# Nanobody substitutions against a 3CxxC-type domain-containing protein

The target was the 3CxxC-type domain-containing protein of Adineta ricciae.

Target sequence: MSLGAFKSALGMSLYDNPLPNGDRWIMQRLTNVVHEYYDGWFDVLYRMQARYRCKGGHDWTSSWTMILFRFYRNEKKHFGLIRLKRFGQRCAKCKDDREYYTGSCTNDEVWYITQCVLFHILQKCYEKRPIRDLDVLPYIIGIQNVPSNKPGGMAHQRECCEACAANYCQEMYKKLNKMQ

Starting nanobody, numbered sequentially: QVQLVESGGGSVQAGGSLRLSCAASGNTSRVIGMGWFRQGPGKEREGVASINTLFGKTYYTDSVKGRFTISQDNAKNTIYLQMNSLKPEDTAMYFCAGARYKRGFMINPSDYDYWGRGTQVTVSS

Computed backbone of the complex, before any changes:
């Protein structure tokens, strides 16, 4: 799953559901994942299921695949930015491999996440309303919607999780516990 | 696993009104396209109205435009079909449908993943 897939889904979603004022929206890779407050910037965190493959030939599926979207609207210059980070996972079986691998997911999942992100942009940047409890829906899709009959779904291993190293998993745990 | 349950069907005189409800339950978080279909005696199932539940954008087939209104209450995971100025040709079994994502008008039955059992609407002259 690539940045290009998300860019394509954004283009099609904006065609179907245009944002007000005809603003342009540009999607970019997020390079600095440290959460810092900047006026007008918003973070949205999603959790989903994805498949992984390491260079050592091991495969796994995780229901704890994390994606961060950070977005901002420049009202004066009539444009918006979406910065995307796909958090990776290390292979638990390879002892000497420290690489974070990014997971793959379906085009339907990319489309769904993209529509959810676009809805958050509409709410935060244009309508300026509190986000409905759909925040619960976008980031929860992975655990409760993962087929329960798929063996080998891996328990969340903090040592292998890039999102944990960036301090994003604690927030997701808090939200999931609050929903129970 | 999404279950859709329709209610609100019945018999009414021509010119009358009915309101259908469709309650969704189960793993509804992935269902962002919903719609109403109908099937009259000896006819194929046809689209009536659809809604994108995130953005609220609606679509109607020409034969019901101006008379029917699709709406939603996301707090209850429910969509509605308000049917006004009913005609005998509106007589049909009405079905609720849901899709995991919505693109375009979604009037074809093949665009939908989940279906209710239907509720009968009968309009007498």

All structures and outcomes below were computed predictions, not measurements.

## Mutant 1

Changing nanobody leucine 54 to methionine, phenylalanine 55 to lysine and tyrosine 101 to glycine left the parent, the starting design, by far the better predicted binder. Phe55 had nestled against target Asn17, Leu118, Phe119 and Leu122, with Leu54 beside target Gln115 and Phe119, and Tyr101 against target Asp108. The mutant had no reliable placement. Lysine probably suited that mostly hydrophobic patch poorly, though its effect was not isolated.

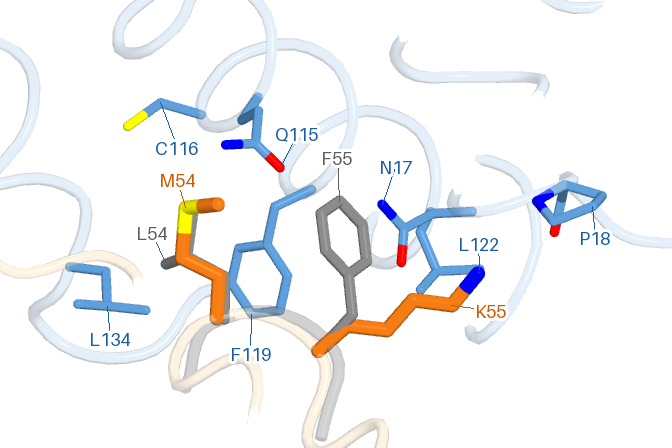
Phenylalanine 55 to lysine and leucine 54 to methionine, overlaid on the parent's pose (old side chains gray, new orange), near target Phe119 and Leu122 (blue). In every panel, a dashed line is a polar contact in that particular model; the description keeps to bonds found in a majority of the models.

## Mutant 2

Relative to the parent, tyrosine 101 to histidine with aspartate 113 to lysine was predicted to favor complex formation. The nanobody shifted: position 101 traded packing against target Asp108 for a hydrogen bond to target Trp111, and binder Arg100 settled against target Tyr112. Neither residue at 113 made lasting contact. This mutant became the parent.

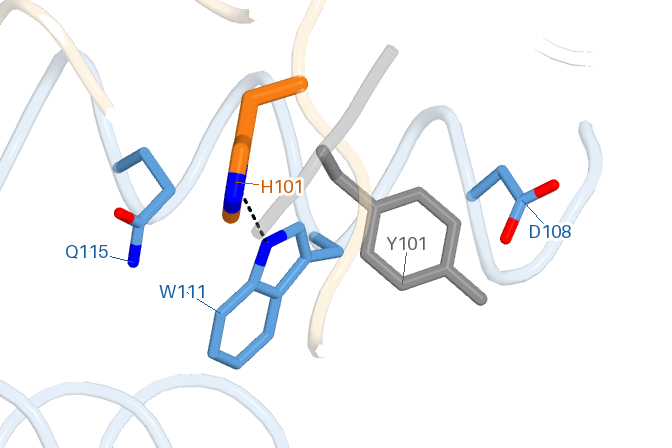
Tyrosine 101 to histidine, near target Asp108 and Trp111.

## Mutant 3

Once arginine 30 to glutamate, isoleucine 32 to tyrosine, phenylalanine 55 to leucine and arginine 100 to proline were introduced, the modelled interaction was severely undermined. Ile32 and Arg100 had touched target Tyr112, and Arg100 had formed a salt bridge with target Glu109, which proline cannot supply. No dependable complex emerged to separate the effects.

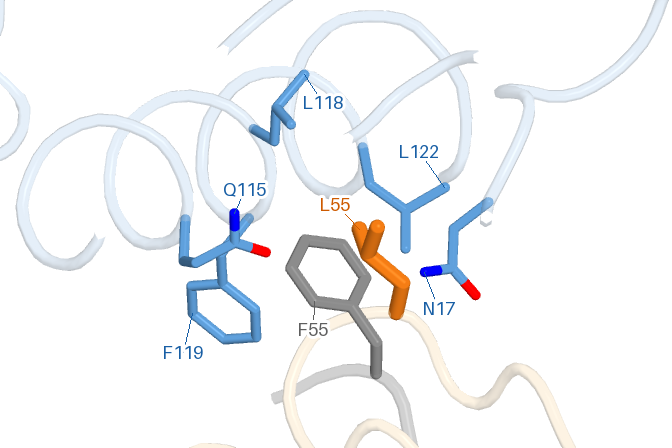
Phenylalanine 55 to leucine, near target Leu118 and Phe119.

## Mutant 4

The mutant combining isoleucine 32 to arginine, leucine 54 to histidine, phenylalanine 55 to alanine and arginine 100 to leucine was predicted to bind far less strongly than the parent. Its placement was uncertain, but losing hydrophobic bulk around target Phe119 plausibly contributed.

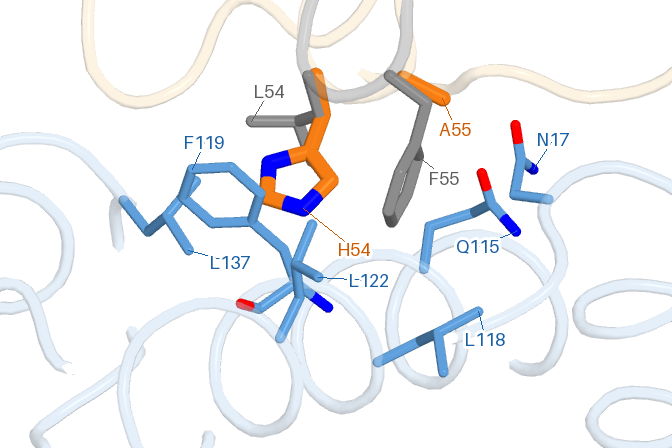
Phenylalanine 55 to alanine and leucine 54 to histidine, overlaid on the parent's pose near target Phe119.

## Mutant 5

Here asparagine 27 to lysine and isoleucine 32 to leucine sharply lowered predicted binding. Asn27 had made no stable contact, whereas Ile32 had rested against target Tyr112. Isoleucine's branching may have mattered, but without a credible complex the cause stayed open.

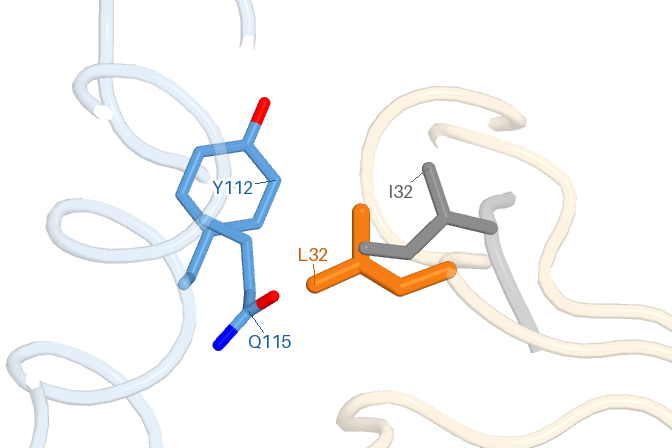
Isoleucine 32 to leucine, near target Tyr112 and Gln115.

## Mutant 6

With arginine 100 to tyrosine, histidine 101 to phenylalanine and lysine 102 to methionine in place, predicted binding rose. In a shifted pose, Tyr100 lay against target Asp108 and Pro147, while Phe101 replaced histidine's hydrogen bond with packing against target Asp108 and Trp111. Lys102 had only grazed the target; now the backbones of Met102 and Gly104 hydrogen-bonded to target Gln115 and Asp16, respectively.

These gains apparently outweighed the lost salt bridges from binder Arg100 to target Glu109 and binder Arg103 to target Asp16. This mutant became the parent.

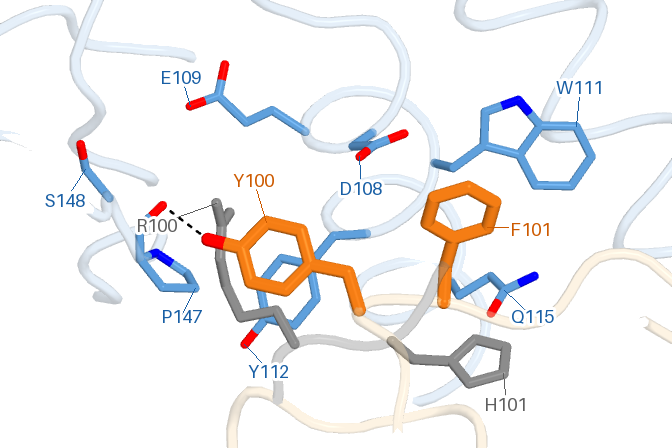
Arginine 100 to tyrosine and histidine 101 to phenylalanine, near target Asp108, Trp111 and Pro147.

## Mutant 7

Changing methionine 102 to leucine, arginine 103 to asparagine, glycine 104 to arginine and tyrosine 114 to serine left the parent much the better predicted binder. Arg103 had leaned on target Trp111, between the backbone hydrogen bonds of its neighbors. Shortening it or replacing flexible glycine may have disturbed this loop, though no trustworthy structure showed how.

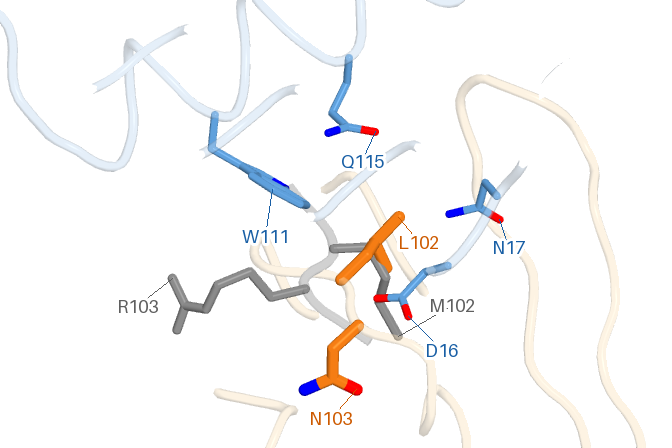
Methionine 102 to leucine and arginine 103 to asparagine, near target Trp111 and Gln115.

## Mutant 8

Relative to the parent, asparagine 52 to tyrosine with tyrosine 114 to asparagine was predicted to strongly disfavor complex formation. Asn52 had brushed target Asn17 and Gln115, while Tyr114 had lacked steady contact. A ring at 52 may have crowded the interface, but the mutant's placement was unresolved.

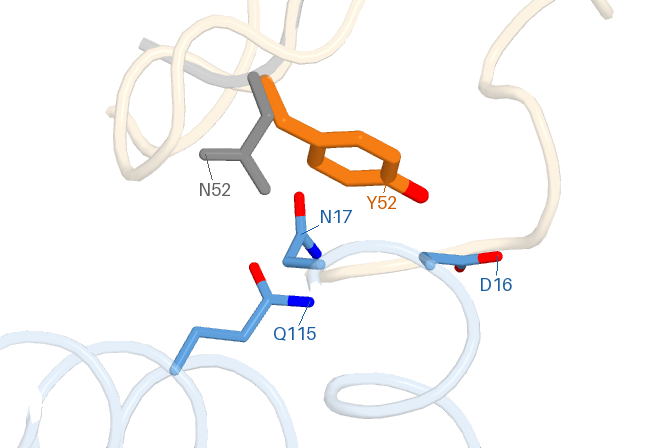
Asparagine 52 to tyrosine, overlaid on the parent's pose near target Asn17 and Gln115.

## Mutant 9

Once arginine 30 to leucine, isoleucine 32 to tyrosine, tyrosine 100 to threonine and lysine 113 to arginine were introduced, the modelled interaction was greatly weakened. Binder Arg30, Tyr100 and Lys113 had together held the target loop at Asn145, Pro147 and Asn149. No convincing complex remained, perhaps because that grip and Ile32's packing were altered together.

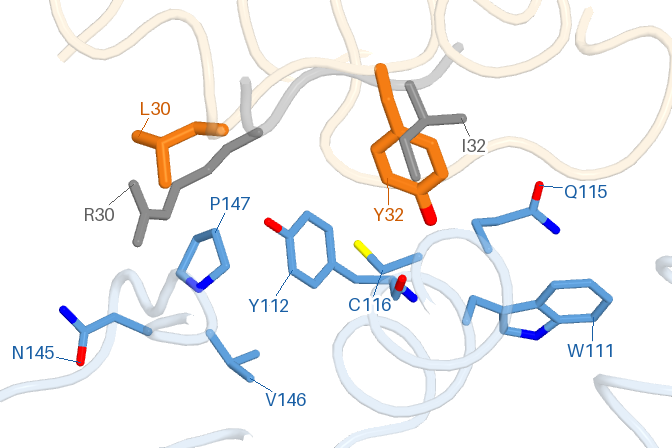
Arginine 30 to leucine and isoleucine 32 to tyrosine, near target Tyr112 and Pro147.

## Mutant 10

The mutant carrying serine 29 to asparagine, leucine 54 to proline, phenylalanine 55 to methionine and tyrosine 100 to tryptophan was expected to bind far less strongly than the parent. Ser29's backbone had hydrogen-bonded to target Tyr112. Proline might have distorted the binder loop facing target Phe119, but the mutant could not be reliably positioned.

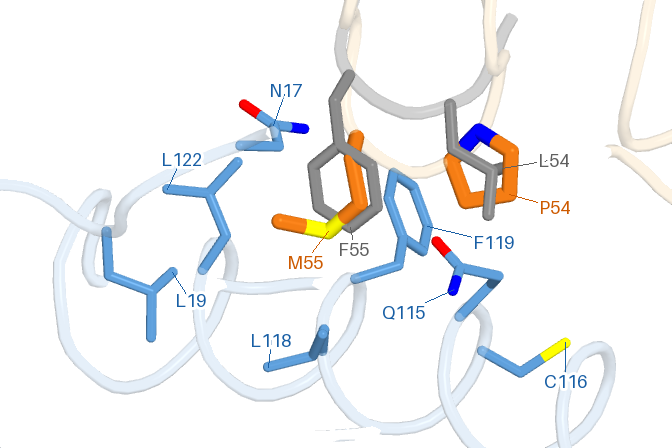
Phenylalanine 55 to methionine and leucine 54 to proline, near target Phe119.

## Mutant 11

Here arginine 30 to phenylalanine and methionine 102 to asparagine lowered predicted binding. Phe30 touched target Tyr112, Asn145 and Pro147 but lacked arginine's hydrogen bond to the Asn145 backbone. Asn102 kept the backbone bond to target Gln115, while Gly104 lost its bond to target Asp16. New contacts, including hydrogen bonds from binder Asn52 and Tyr59, apparently did not compensate.

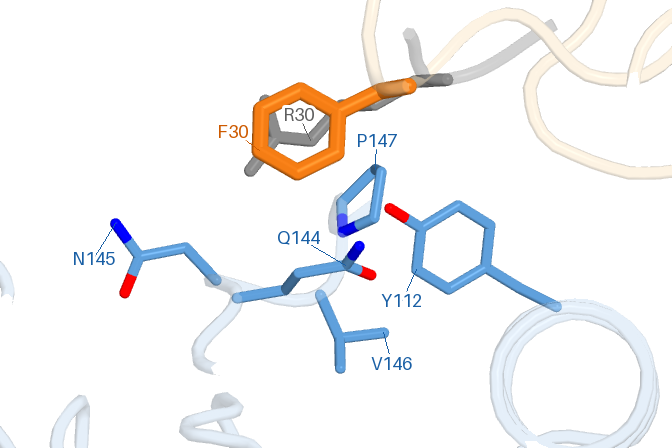
Arginine 30 to phenylalanine, near target Tyr112, Asn145 and Pro147.

## Mutant 12

With serine 29 to aspartate, tyrosine 59 to phenylalanine, phenylalanine 101 to arginine and tyrosine 114 to arginine in place, predicted binding fell steeply. Phe101 had sat against target Asp108 and Trp111, where a ring may fit better than a flexible cation. No well-defined complex emerged to confirm this.

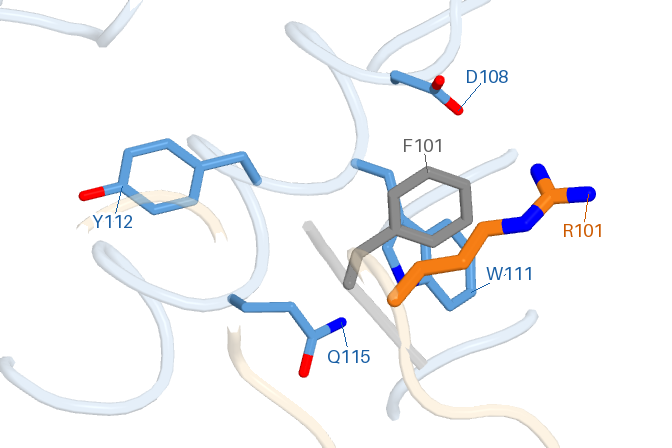
Phenylalanine 101 to arginine, near target Asp108 and Trp111.

## Mutant 13

Changing arginine 30 to methionine, tyrosine 100 to glycine, glycine 104 to asparagine and lysine 113 to histidine left the parent the better predicted binder. Met30 still touched target Pro147, but Gly100 lost the ring's packing. Hydrogen bonds from positions 30, 104 and 113 to target Asn145, Asp16 and Asn149 disappeared, probably outweighing new ones from binder Asn52 and Tyr59.

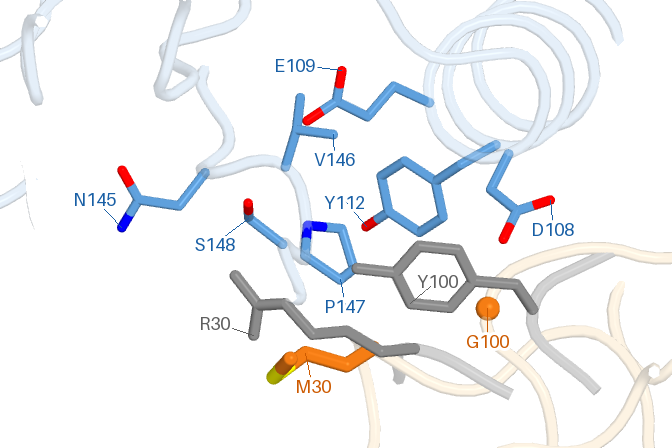
Arginine 30 to methionine and tyrosine 100 to glycine, near target Asp108 and Pro147.

## Mutant 14

Relative to the parent, tyrosine 100 to arginine, methionine 102 to phenylalanine and lysine 113 to asparagine were predicted to heavily disfavor complex formation. Arg100 only skimmed target Asp108 and Tyr112, without recovering its earlier salt bridge, and Asn113 lost the bond to target Asn149. Phe102 retained the backbone bond to target Gln115, suggesting that the damage lay more at 100 and 113.

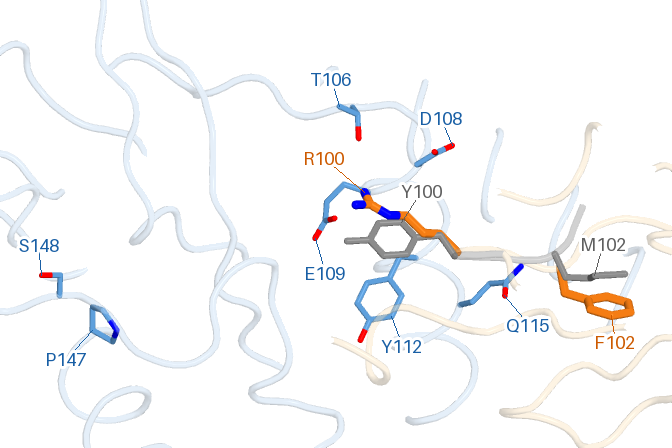
Tyrosine 100 to arginine and methionine 102 to phenylalanine, near target Asp108, Tyr112 and Gln115.

## Mutant 15

Once arginine 30 to aspartate, phenylalanine 101 to tyrosine, isoleucine 107 to leucine and aspartate 111 to glutamate were introduced, the modelled interaction was strengthened. Tyr101 kept the ring's packing and added a hydrogen bond to target Asp108, a plausible but unisolated source of the gain. Asp30 stayed against target Pro147 without bonding to target Asn145, so that bond seemed dispensable. Binder Leu54 lost its packing against target Gln115, and binder positions 107 and 111 still made no lasting contact. This mutant became the parent.

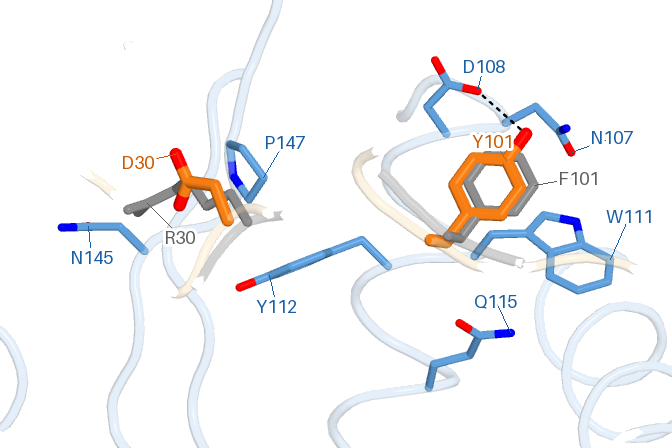
Phenylalanine 101 to tyrosine and arginine 30 to aspartate, near target Asp108, Trp111 and Pro147.

## Mutant 16

The mutant with phenylalanine 55 to tyrosine, tyrosine 59 to tryptophan, tyrosine 101 to phenylalanine and glycine 104 to serine was predicted to bind much less strongly than the parent. It found no reliable placement. Phe101 had been tolerated earlier, so suspicion fell more on a hydroxyl entering the hydrophobic patch or added bulk near target Asp16.

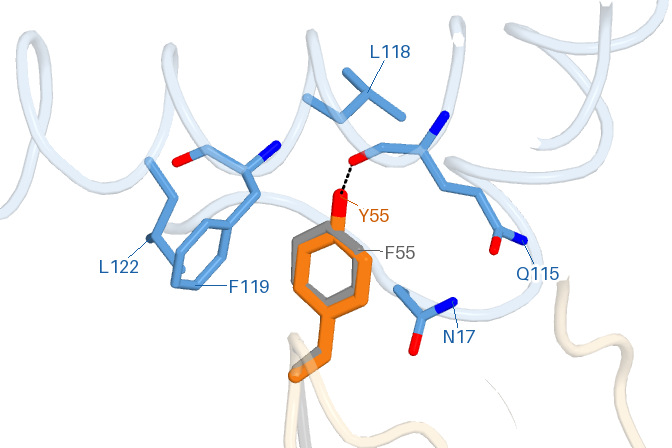
Phenylalanine 55 to tyrosine, near target Leu118, Phe119 and Leu122.

## What the predictions favored

Mutant 15 was best overall, with a confidently modelled interface and far better predicted binding than the start. It carried the new residues Asp30, Tyr100, Met102, Leu107, Glu111 and Lys113, with Tyr101 restored.

Final sequence: QVQLVESGGGSVQAGGSLRLSCAASGNTSDVIGMGWFRQGPGKEREGVASINTLFGKTYYTDSVKGRFTISQDNAKNTIYLQMNSLKPEDTAMYFCAGAYYMRGFMLNPSEYKYWGRGTQVTVSS

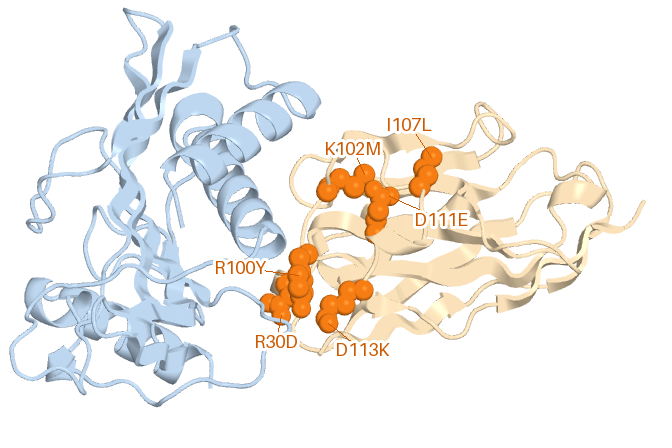
The final complex, with the target pale blue, the nanobody pale orange and side chains differing from the start as orange spheres.

The predictions favored aromatic rings at binder positions 100 and 101, in the best design tyrosines that both packed and hydrogen-bonded. Tyr100 met target Tyr112, Pro147 and Asn149, while Tyr101 met target Asp108 and Trp111. Alongside them, Met102 and Gly104 offered backbone bonds, Arg103 covered target Trp111, and Lys113 reached target Asn149.

They also favored keeping hydrophobic Ile32 against target Tyr112, and Leu54 and Phe55 on the patch around target Phe119. Every mutant altering these fared far worse, although always with several substitutions at once. With the same caveat, the predictions argued against losing the rings at 100 and 101 or enlarging binder Asn52 or Gly104.